# Reshaping a minibinder against a Streptomyces DUF1876 protein

An arginine projects from a helix of the DUF1876 domain-containing protein from Streptomyces, offering both a charged tip for hydrogen bonds and a hydrocarbon stem for packing. This protein is the target of a 69-residue minibinder.

Target sequence: MWPAGLGATISGGHRTRCARRLPVTGTKSWQAQIDITETDSEVTAEARLSGTNGAPLVGNGTALCNPADENVPAIGDELAVARALSHLSHQLLNAAADDIEAHTHKPVERLRP

Starting binder: MKRKLIKIKKVKEQNGYTYYLYYDNGSIAQAYINKKYREIWLQLDYPGPEFTGKSLKEVLKKVEEYLAQ

In silico complex, binder last:
Amino acid sequence: MWPAGLGATISGGHRTRCARRLPVTGTKSWQAQIDITETDSEVTAEARLSGTNGAPLVGNGTALCNPADENVPAIGDELAVARALSHLSHQLLNAAADDIEAHTHKPVERLRP
Amino acid sequence: MKRKLIKIKKVKEQNGYTYYLYYDNGSIAQAYINKKYREIWLQLDYPGPEFTGKSLKEVLKKVEEYLAQ
């Protein structure tokens, strides 16, 4: 009966049940945590991916906070995060290459996005 | 628009080093060291052109040639 439906009440990630939420066989979930640090002059972002079978993967990105150009959107948070996610994507491609090599026992050329 | 590199910050990462390259027009490029493949991948702008090479020096030369156009 539990689990599933729409909801409830019941505690725990619940809304109504009908109940609802969870797993269909074959679903995996990973989590990405984005942390942004702003200083007087720059923004840094860290994107940490966890829940994989390996060590957590991390991408980093930086943008300046200074609004040097009036015609350029000065949105350092978004740029820093975008760069961190781009870097994380390459880290994930390297991890995929490692996994392929472990399975095939052959070197893999660098995977590209 | 011409830009000149004024500062490089090198940070150790899980699978290599990352360089942050600061230009005098306020832009920052990022270059990643991938020890597995012995390559550097540089992203000059985001979105924007990317460059690869076997060393930071090689990649920065490609960036200078691009910027001179």

All structures and changes in binding here are computed predictions, with no measurement to confirm them.

The arginine is target Arg83. Its helix continues through Ser86, His87, His90, Asn94 and Asp98, beside a target strand carrying Asn60, Thr62 and Leu64. The binder covers this surface with its own strands and loops. Each mutant is made from the running best, initially the starting design, and compared with it.

## 1. Q30W, Y37M, W41H

With Q30W, Y37M and W41H, the mutant is expected to be a much weaker binder. Beforehand, binder Gln30 hydrogen-bonds to the target backbone at Asn60 and Thr62, binder Tyr37 does so at target Val108, and binder Trp41 rests against target His90. The mutant cannot be placed reliably, so its contacts are unknown, though a bulky tryptophan may be a poor substitute for glutamine's amide.

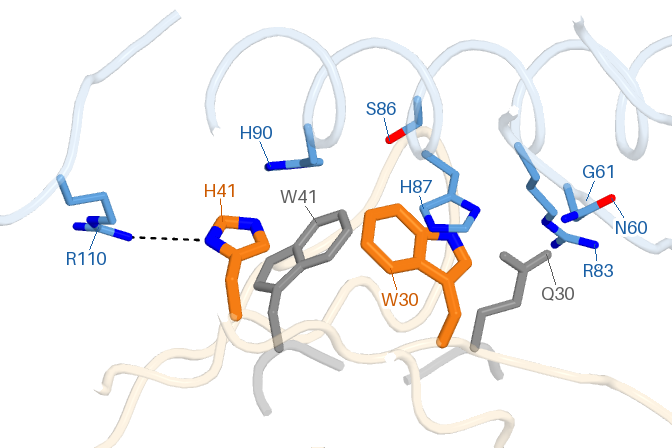
Q30W and W41H, with old side chains in gray, new ones in orange, and target residues including Asn60, Arg83 and His90 in blue. Only one of the repeated predictions is pictured each time, with dashes for its possible hydrogen bonds; the description keeps to bonds found in a majority of the models.

## 2. E13N, G26V, Y37N

The replacements E13N, G26V and Y37N are together predicted to be harmful. Binder Glu13 originally hydrogen-bonds to target Asn60, binder Gly26 grazes target Leu64, and binder Tyr37 lies against target Glu109 and Arg110. Asparagine may be too short to reach that target loop, but there is no dependable model of the new complex.

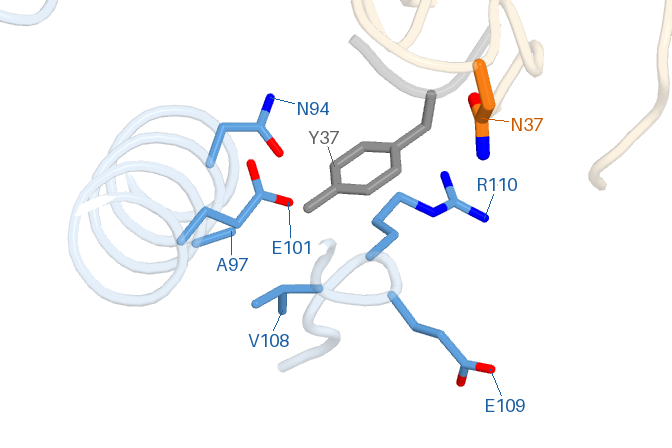
Y37N, overlaid on the earlier pose, near target Val108, Glu109 and Arg110.

## 3. Q14N, Q30M, Y37S

The mutant carrying Q14N, Q30M and Y37S is inferior by the score. Gln14, in a binder loop, starts out hydrogen-bonded to the backbone of target Pro56. The new arrangement is uncertain, but both loop replacements shorten the reach, and methionine cannot reproduce the hydrogen bonds of binder Gln30.

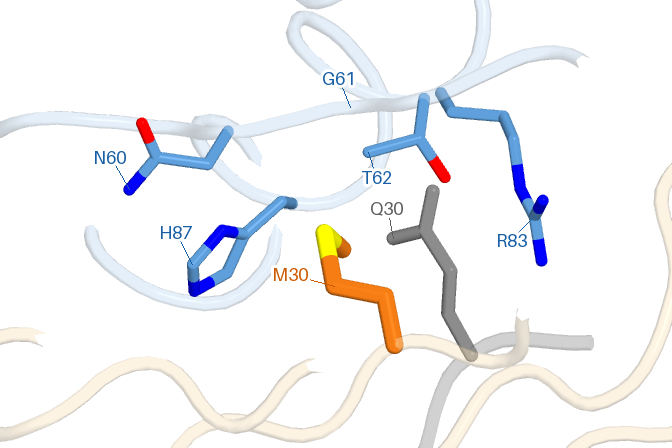
Q30M beside target Asn60, Thr62 and Arg83.

## 4. Q14N, K36M

Pairing Q14N with K36M is predicted to be harmful. Binder Lys36, a loop residue, forms salt bridges with target Asp98 and Glu101. Methionine has similar length but no charge, which may matter beside these acids. Without a trustworthy pose, the shortened binder residue 14 remains just as suspect.

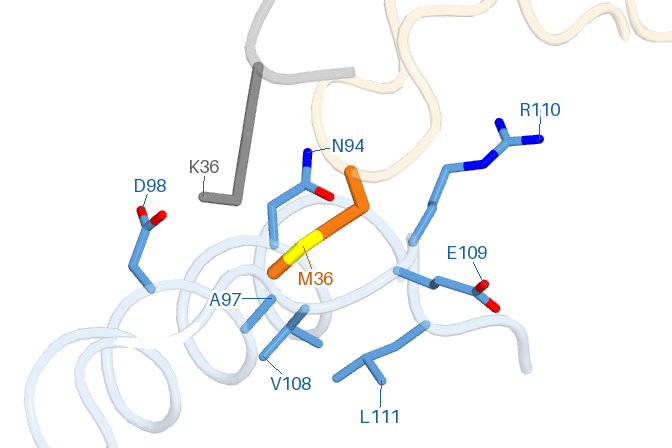
K36M, superimposed on the earlier pose, near target Asn94, Asp98 and Arg110.

## 5. K36I, W41F

The K36I and W41F mutant is far inferior by the score, and its position on the target is unresolved. Isoleucine again removes the charge facing target Asp98 and Glu101, while phenylalanine, on the binder's fourth strand, offers target His90 a smaller ring. Either could contribute.

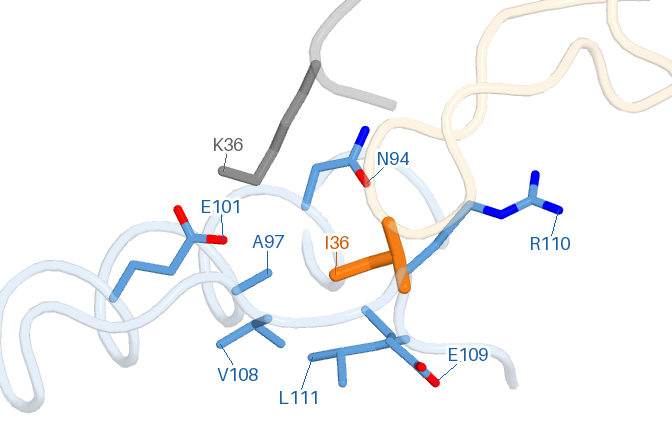
K36I, laid onto the earlier pose, near target Asn94, Ala97 and Glu101.

## 6. I28V, W41P

Together, I28V and W41P are predicted to be very harmful. Ile28, on the binder's third strand, contacts target Thr62 and hydrogen-bonds through its backbone to target Arg83. Valine trims that side chain, while proline removes the ring at binder position 41 and tends to disrupt strands. No reliable complex emerges to distinguish these explanations.

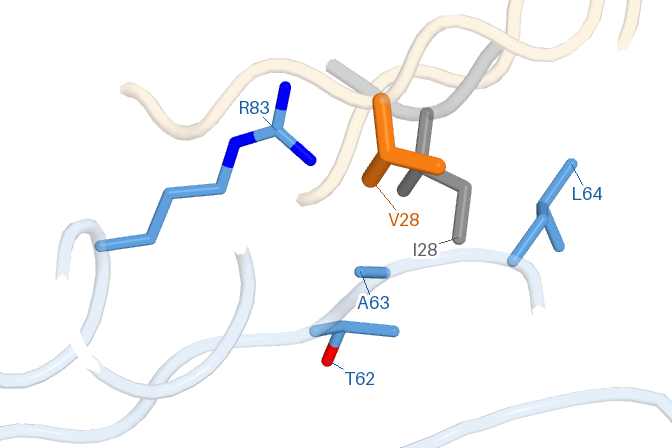
I28V among target Thr62, Ala63, Leu64 and Arg83.

## 7. G26N, N34S, Y37I

With G26N, N34S and Y37I, the design is expected to be a far weaker binder. Binder Asn34 originally hydrogen-bonds to target Asn94, which serine may not reach. Isoleucine lacks tyrosine's hydroxyl, and the new asparagine adds bulk near target Leu64. These remain possibilities, since the mutant's placement is unclear.

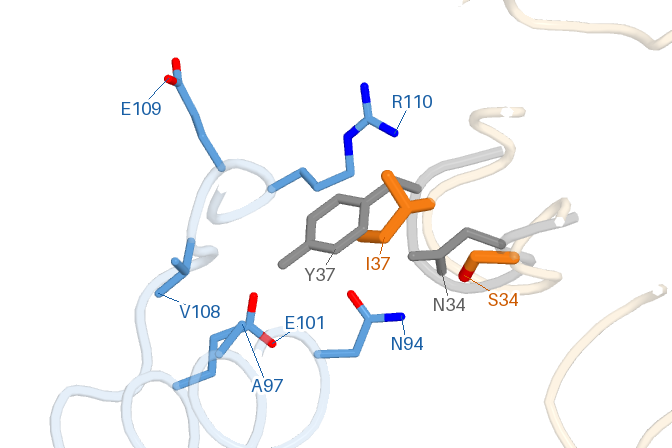
Y37I and N34S, overlaid on the earlier pose, near target Asn94, Val108 and Arg110.

## 8. I28F, Y32R

The combination of I28F and Y32R is greatly inferior by the score. Tyr32, on the binder's third strand, lies against target His87. Arginine trades that aromatic ring for a flexible, charged chain, and phenylalanine may crowd the space by target Thr62, although the new contacts cannot be established.

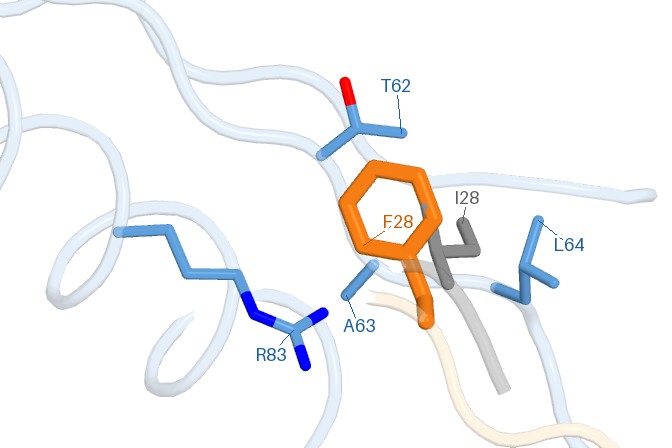
I28F beside target Thr62, Leu64 and Arg83.

## 9. E13H, G26I, Y32N

The E13H, G26I and Y32N mutant is expected to be a weaker binder. It alters a hydrogen-bond partner of target Asn60, adds bulk near target Leu64 and removes the ring against target His87. Its pose is too uncertain to suggest which matters, and the starting design remains the running best.

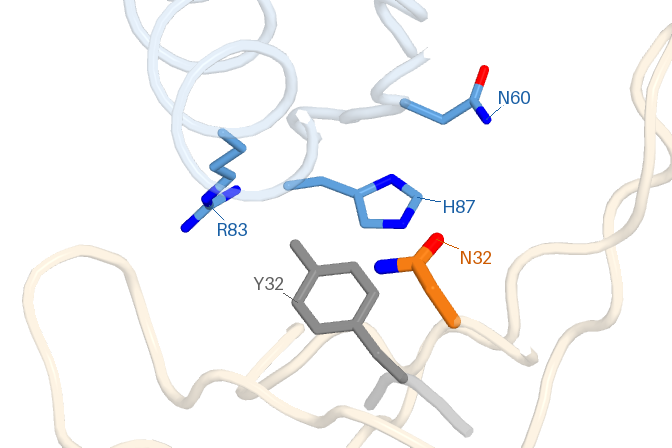
Y32N with target Asn60, Arg83 and His87.

## 10. Y20T, Y37K, Y46L

With Y20T, Y37K and Y46L, the mutant is expected to be a much stronger binder, and all three carry forward. Binder Lys37 exchanges tyrosine's loop contacts for a salt bridge with target Asp98. Leu46, in a binder loop, keeps the packing against target Ala82 and Arg83 and adds Ser86. Binder Thr20 only brushes target Thr62, where tyrosine had packed.

Elsewhere, binder Ile28 gains packing against target Arg83, and binder Gln30 gains a hydrogen bond to target Thr62 while losing its bond to the Asn60 backbone. Binder Asn34 and Lys36 lose their links to target Asn94 and Glu101, respectively. A better fit along the helix plausibly outweighs these losses, but no single replacement can take the credit.

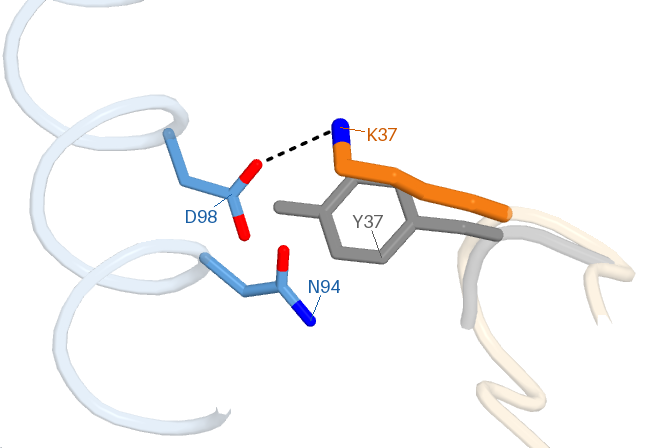
Y37K near target Asn94 and Asp98, with the old binder laid onto the new pose.

## 11. T20Y, K37W, L46F

Introducing T20Y, K37W and L46F is predicted to be very harmful. All three positions become aromatic again, and no convincing pose results. Tryptophan cannot form the salt bridge to target Asp98, and phenylalanine may suit the surface around target Ala82 less well than leucine.

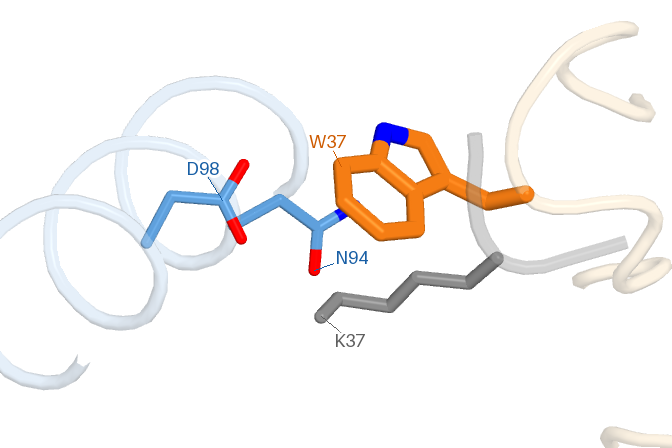
K37W, superimposed on the earlier pose, beside target Asn94 and Asp98.

## 12. G26M, L46A

The G26M and L46A mutant is far inferior by the score. Binder Ala46 retains target Arg83 but loses Ala82 and Ser86, while binder Met26 merely skims target Leu64 and Asn66. Binder Tyr22 and Ile28 also stop packing against target Glu42 and Arg83, respectively. Alanine seems too small for this patch, though methionine may share the blame.

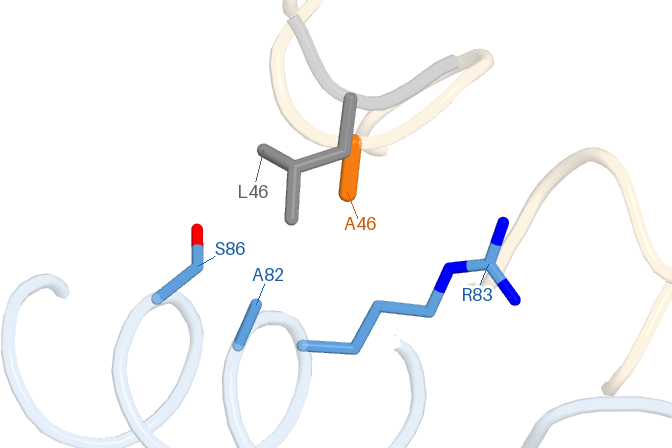
L46A facing target Ala82, Arg83 and Ser86.

## 13. E13D, I28L

The pair E13D and I28L is predicted to be helpful, and this mutant becomes the running best. Binder Asp13 keeps the hydrogen bond to target Asn60 but no longer packs there. Binder Leu28 covers target Thr62, Ala63, Leu64 and Arg83 as isoleucine did, and recovers the backbone hydrogen bond to Arg83. Binder Thr18 now packs against and hydrogen-bonds to target Asn60, and binder Trp41 reaches target Ser86. These conservative replacements may let their neighbours settle more closely.

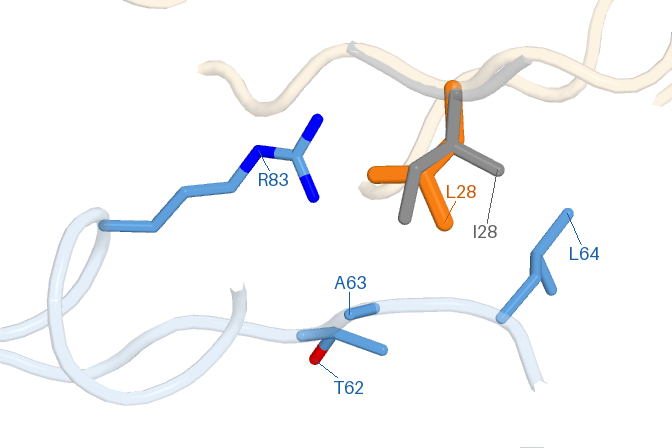
I28L among target Thr62, Ala63, Leu64 and Arg83.

## 14. W41F, L46F

With W41F and L46F, the design is expected to be a much weaker binder. Binder Phe41 keeps target His90 but gives up Ser86 and His87. Binder Phe46 retains leucine's partners and adds target Leu79. Binder Asp13 and Thr18 lose their hydrogen bonds to target Asn60, although binder Gln30 regains one to its backbone. The added contacts apparently do not repay the losses.

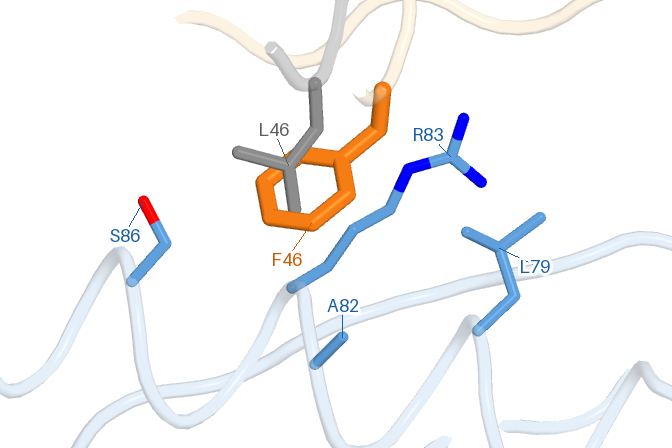
L46F against target Leu79, Ala82, Arg83 and Ser86.

## 15. Y22F, L28Y, Y32F

The set Y22F, L28Y and Y32F is predicted to be highly harmful. Lacking hydroxyls, binder Phe22 loses the hydrogen bond to target Glu42, and binder Phe32 the one to the backbone of target Asn60. Binder Tyr28 keeps only its packing against target Arg83. The binder shifts and finds new contacts, including a salt bridge from its Lys7 to target Glu42, but these seem a poor exchange.

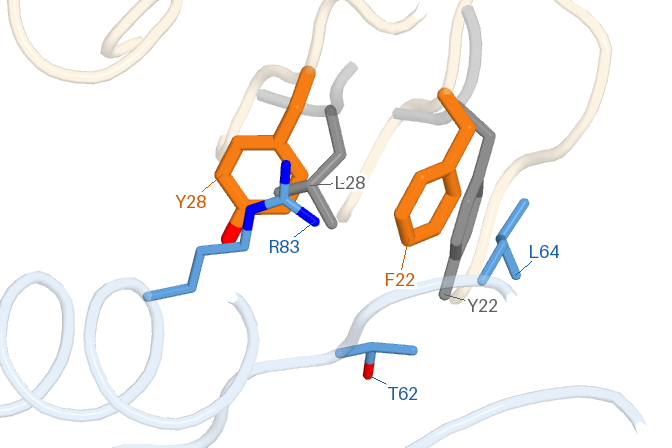
L28Y and Y22F near target Thr62, Leu64 and Arg83, with the old binder laid onto the new pose.

## 16. T18I, Y32M

The T18I and Y32M mutant is greatly inferior by the score. Ile18, on the binder's second strand, touches target Asn60 and His87, and binder Met32 still meets His87. Neither keeps its predecessor's hydrogen bond to target Asn60, and binder Gln30 trades a bond to target Thr62 for one to the Asn60 backbone. Nonpolar contact alone appears insufficient along this polar strand.

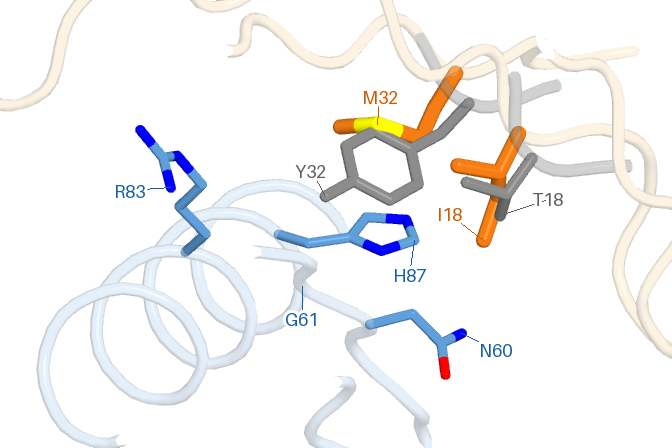
Y32M and T18I beside target Asn60, Gly61 and His87.

## 17. I33Y, E39T

With I33Y and E39T, the mutant is superior by the score, and both are kept. Neither of these binder strand positions touches the target steadily before or after, since Glu39 has already lost its initial salt bridge to target Arg110. Binder Asp13 also loses its hydrogen bond to target Asn60. The contacts do not explain the gain.

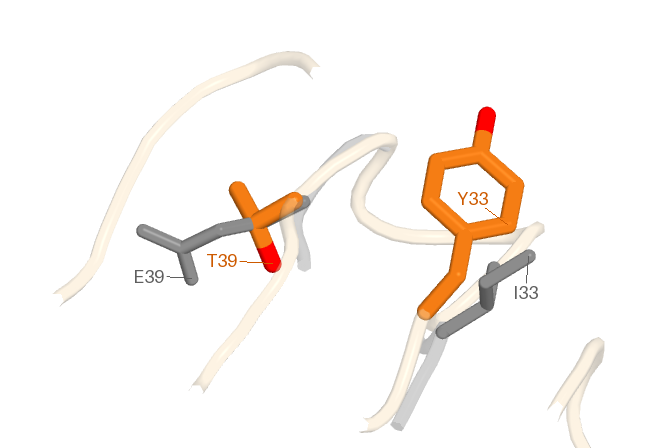
E39T and I33Y, with no target residue close enough to be drawn.

## The best design

Mutant 17 is the best overall and is expected to be a much stronger binder than the start. It carries E13D, Y20T, I28L, I33Y, Y37K, E39T and Y46L.

Final sequence: MKRKLIKIKKVKDQNGYTYTLYYDNGSLAQAYYNKKKRTIWLQLDLPGPEFTGKSLKEVLKKVEEYLAQ

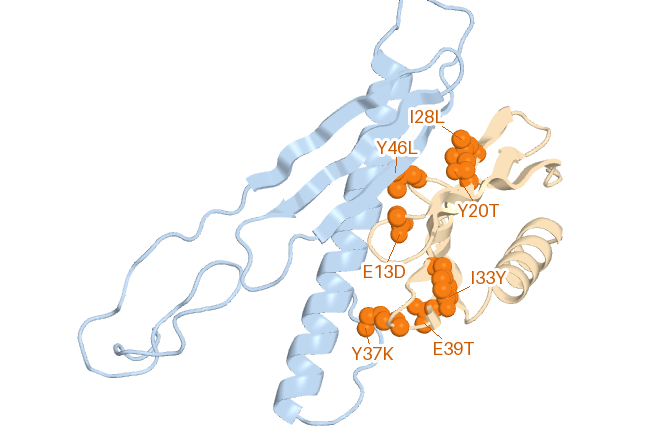
The final complex, with the target pale blue, the binder pale orange and side chains that differ from the start as orange spheres.

## What this target wants

Because replacements always come in groups, preferences at single positions are inferences. Around target Arg83, the predictions favor medium-sized aliphatic side chains, namely binder Leu28 and Leu46. Further along the helix, they favor the broad ring of binder Trp41 over target Ser86, His87 and His90, and a positive charge, binder Lys37, beside target Asp98.

Along the target's strands, they favor hydrogen-bonding groups: binder Thr18 and Tyr32 for target Asn60, binder Gln30 for target Thr62, and binder Tyr22 for target Glu42. The final model also has salt bridges from binder Lys9 and Glu50 to target Glu42 and Arg112, respectively, and a hydrogen bond from binder Gln43 to target Ser86.

On the binder, the predictions argue against shrinking Trp41, putting aromatic rings at 28 or 46, cutting 46 down to alanine, or removing the polar groups that meet the target's strands.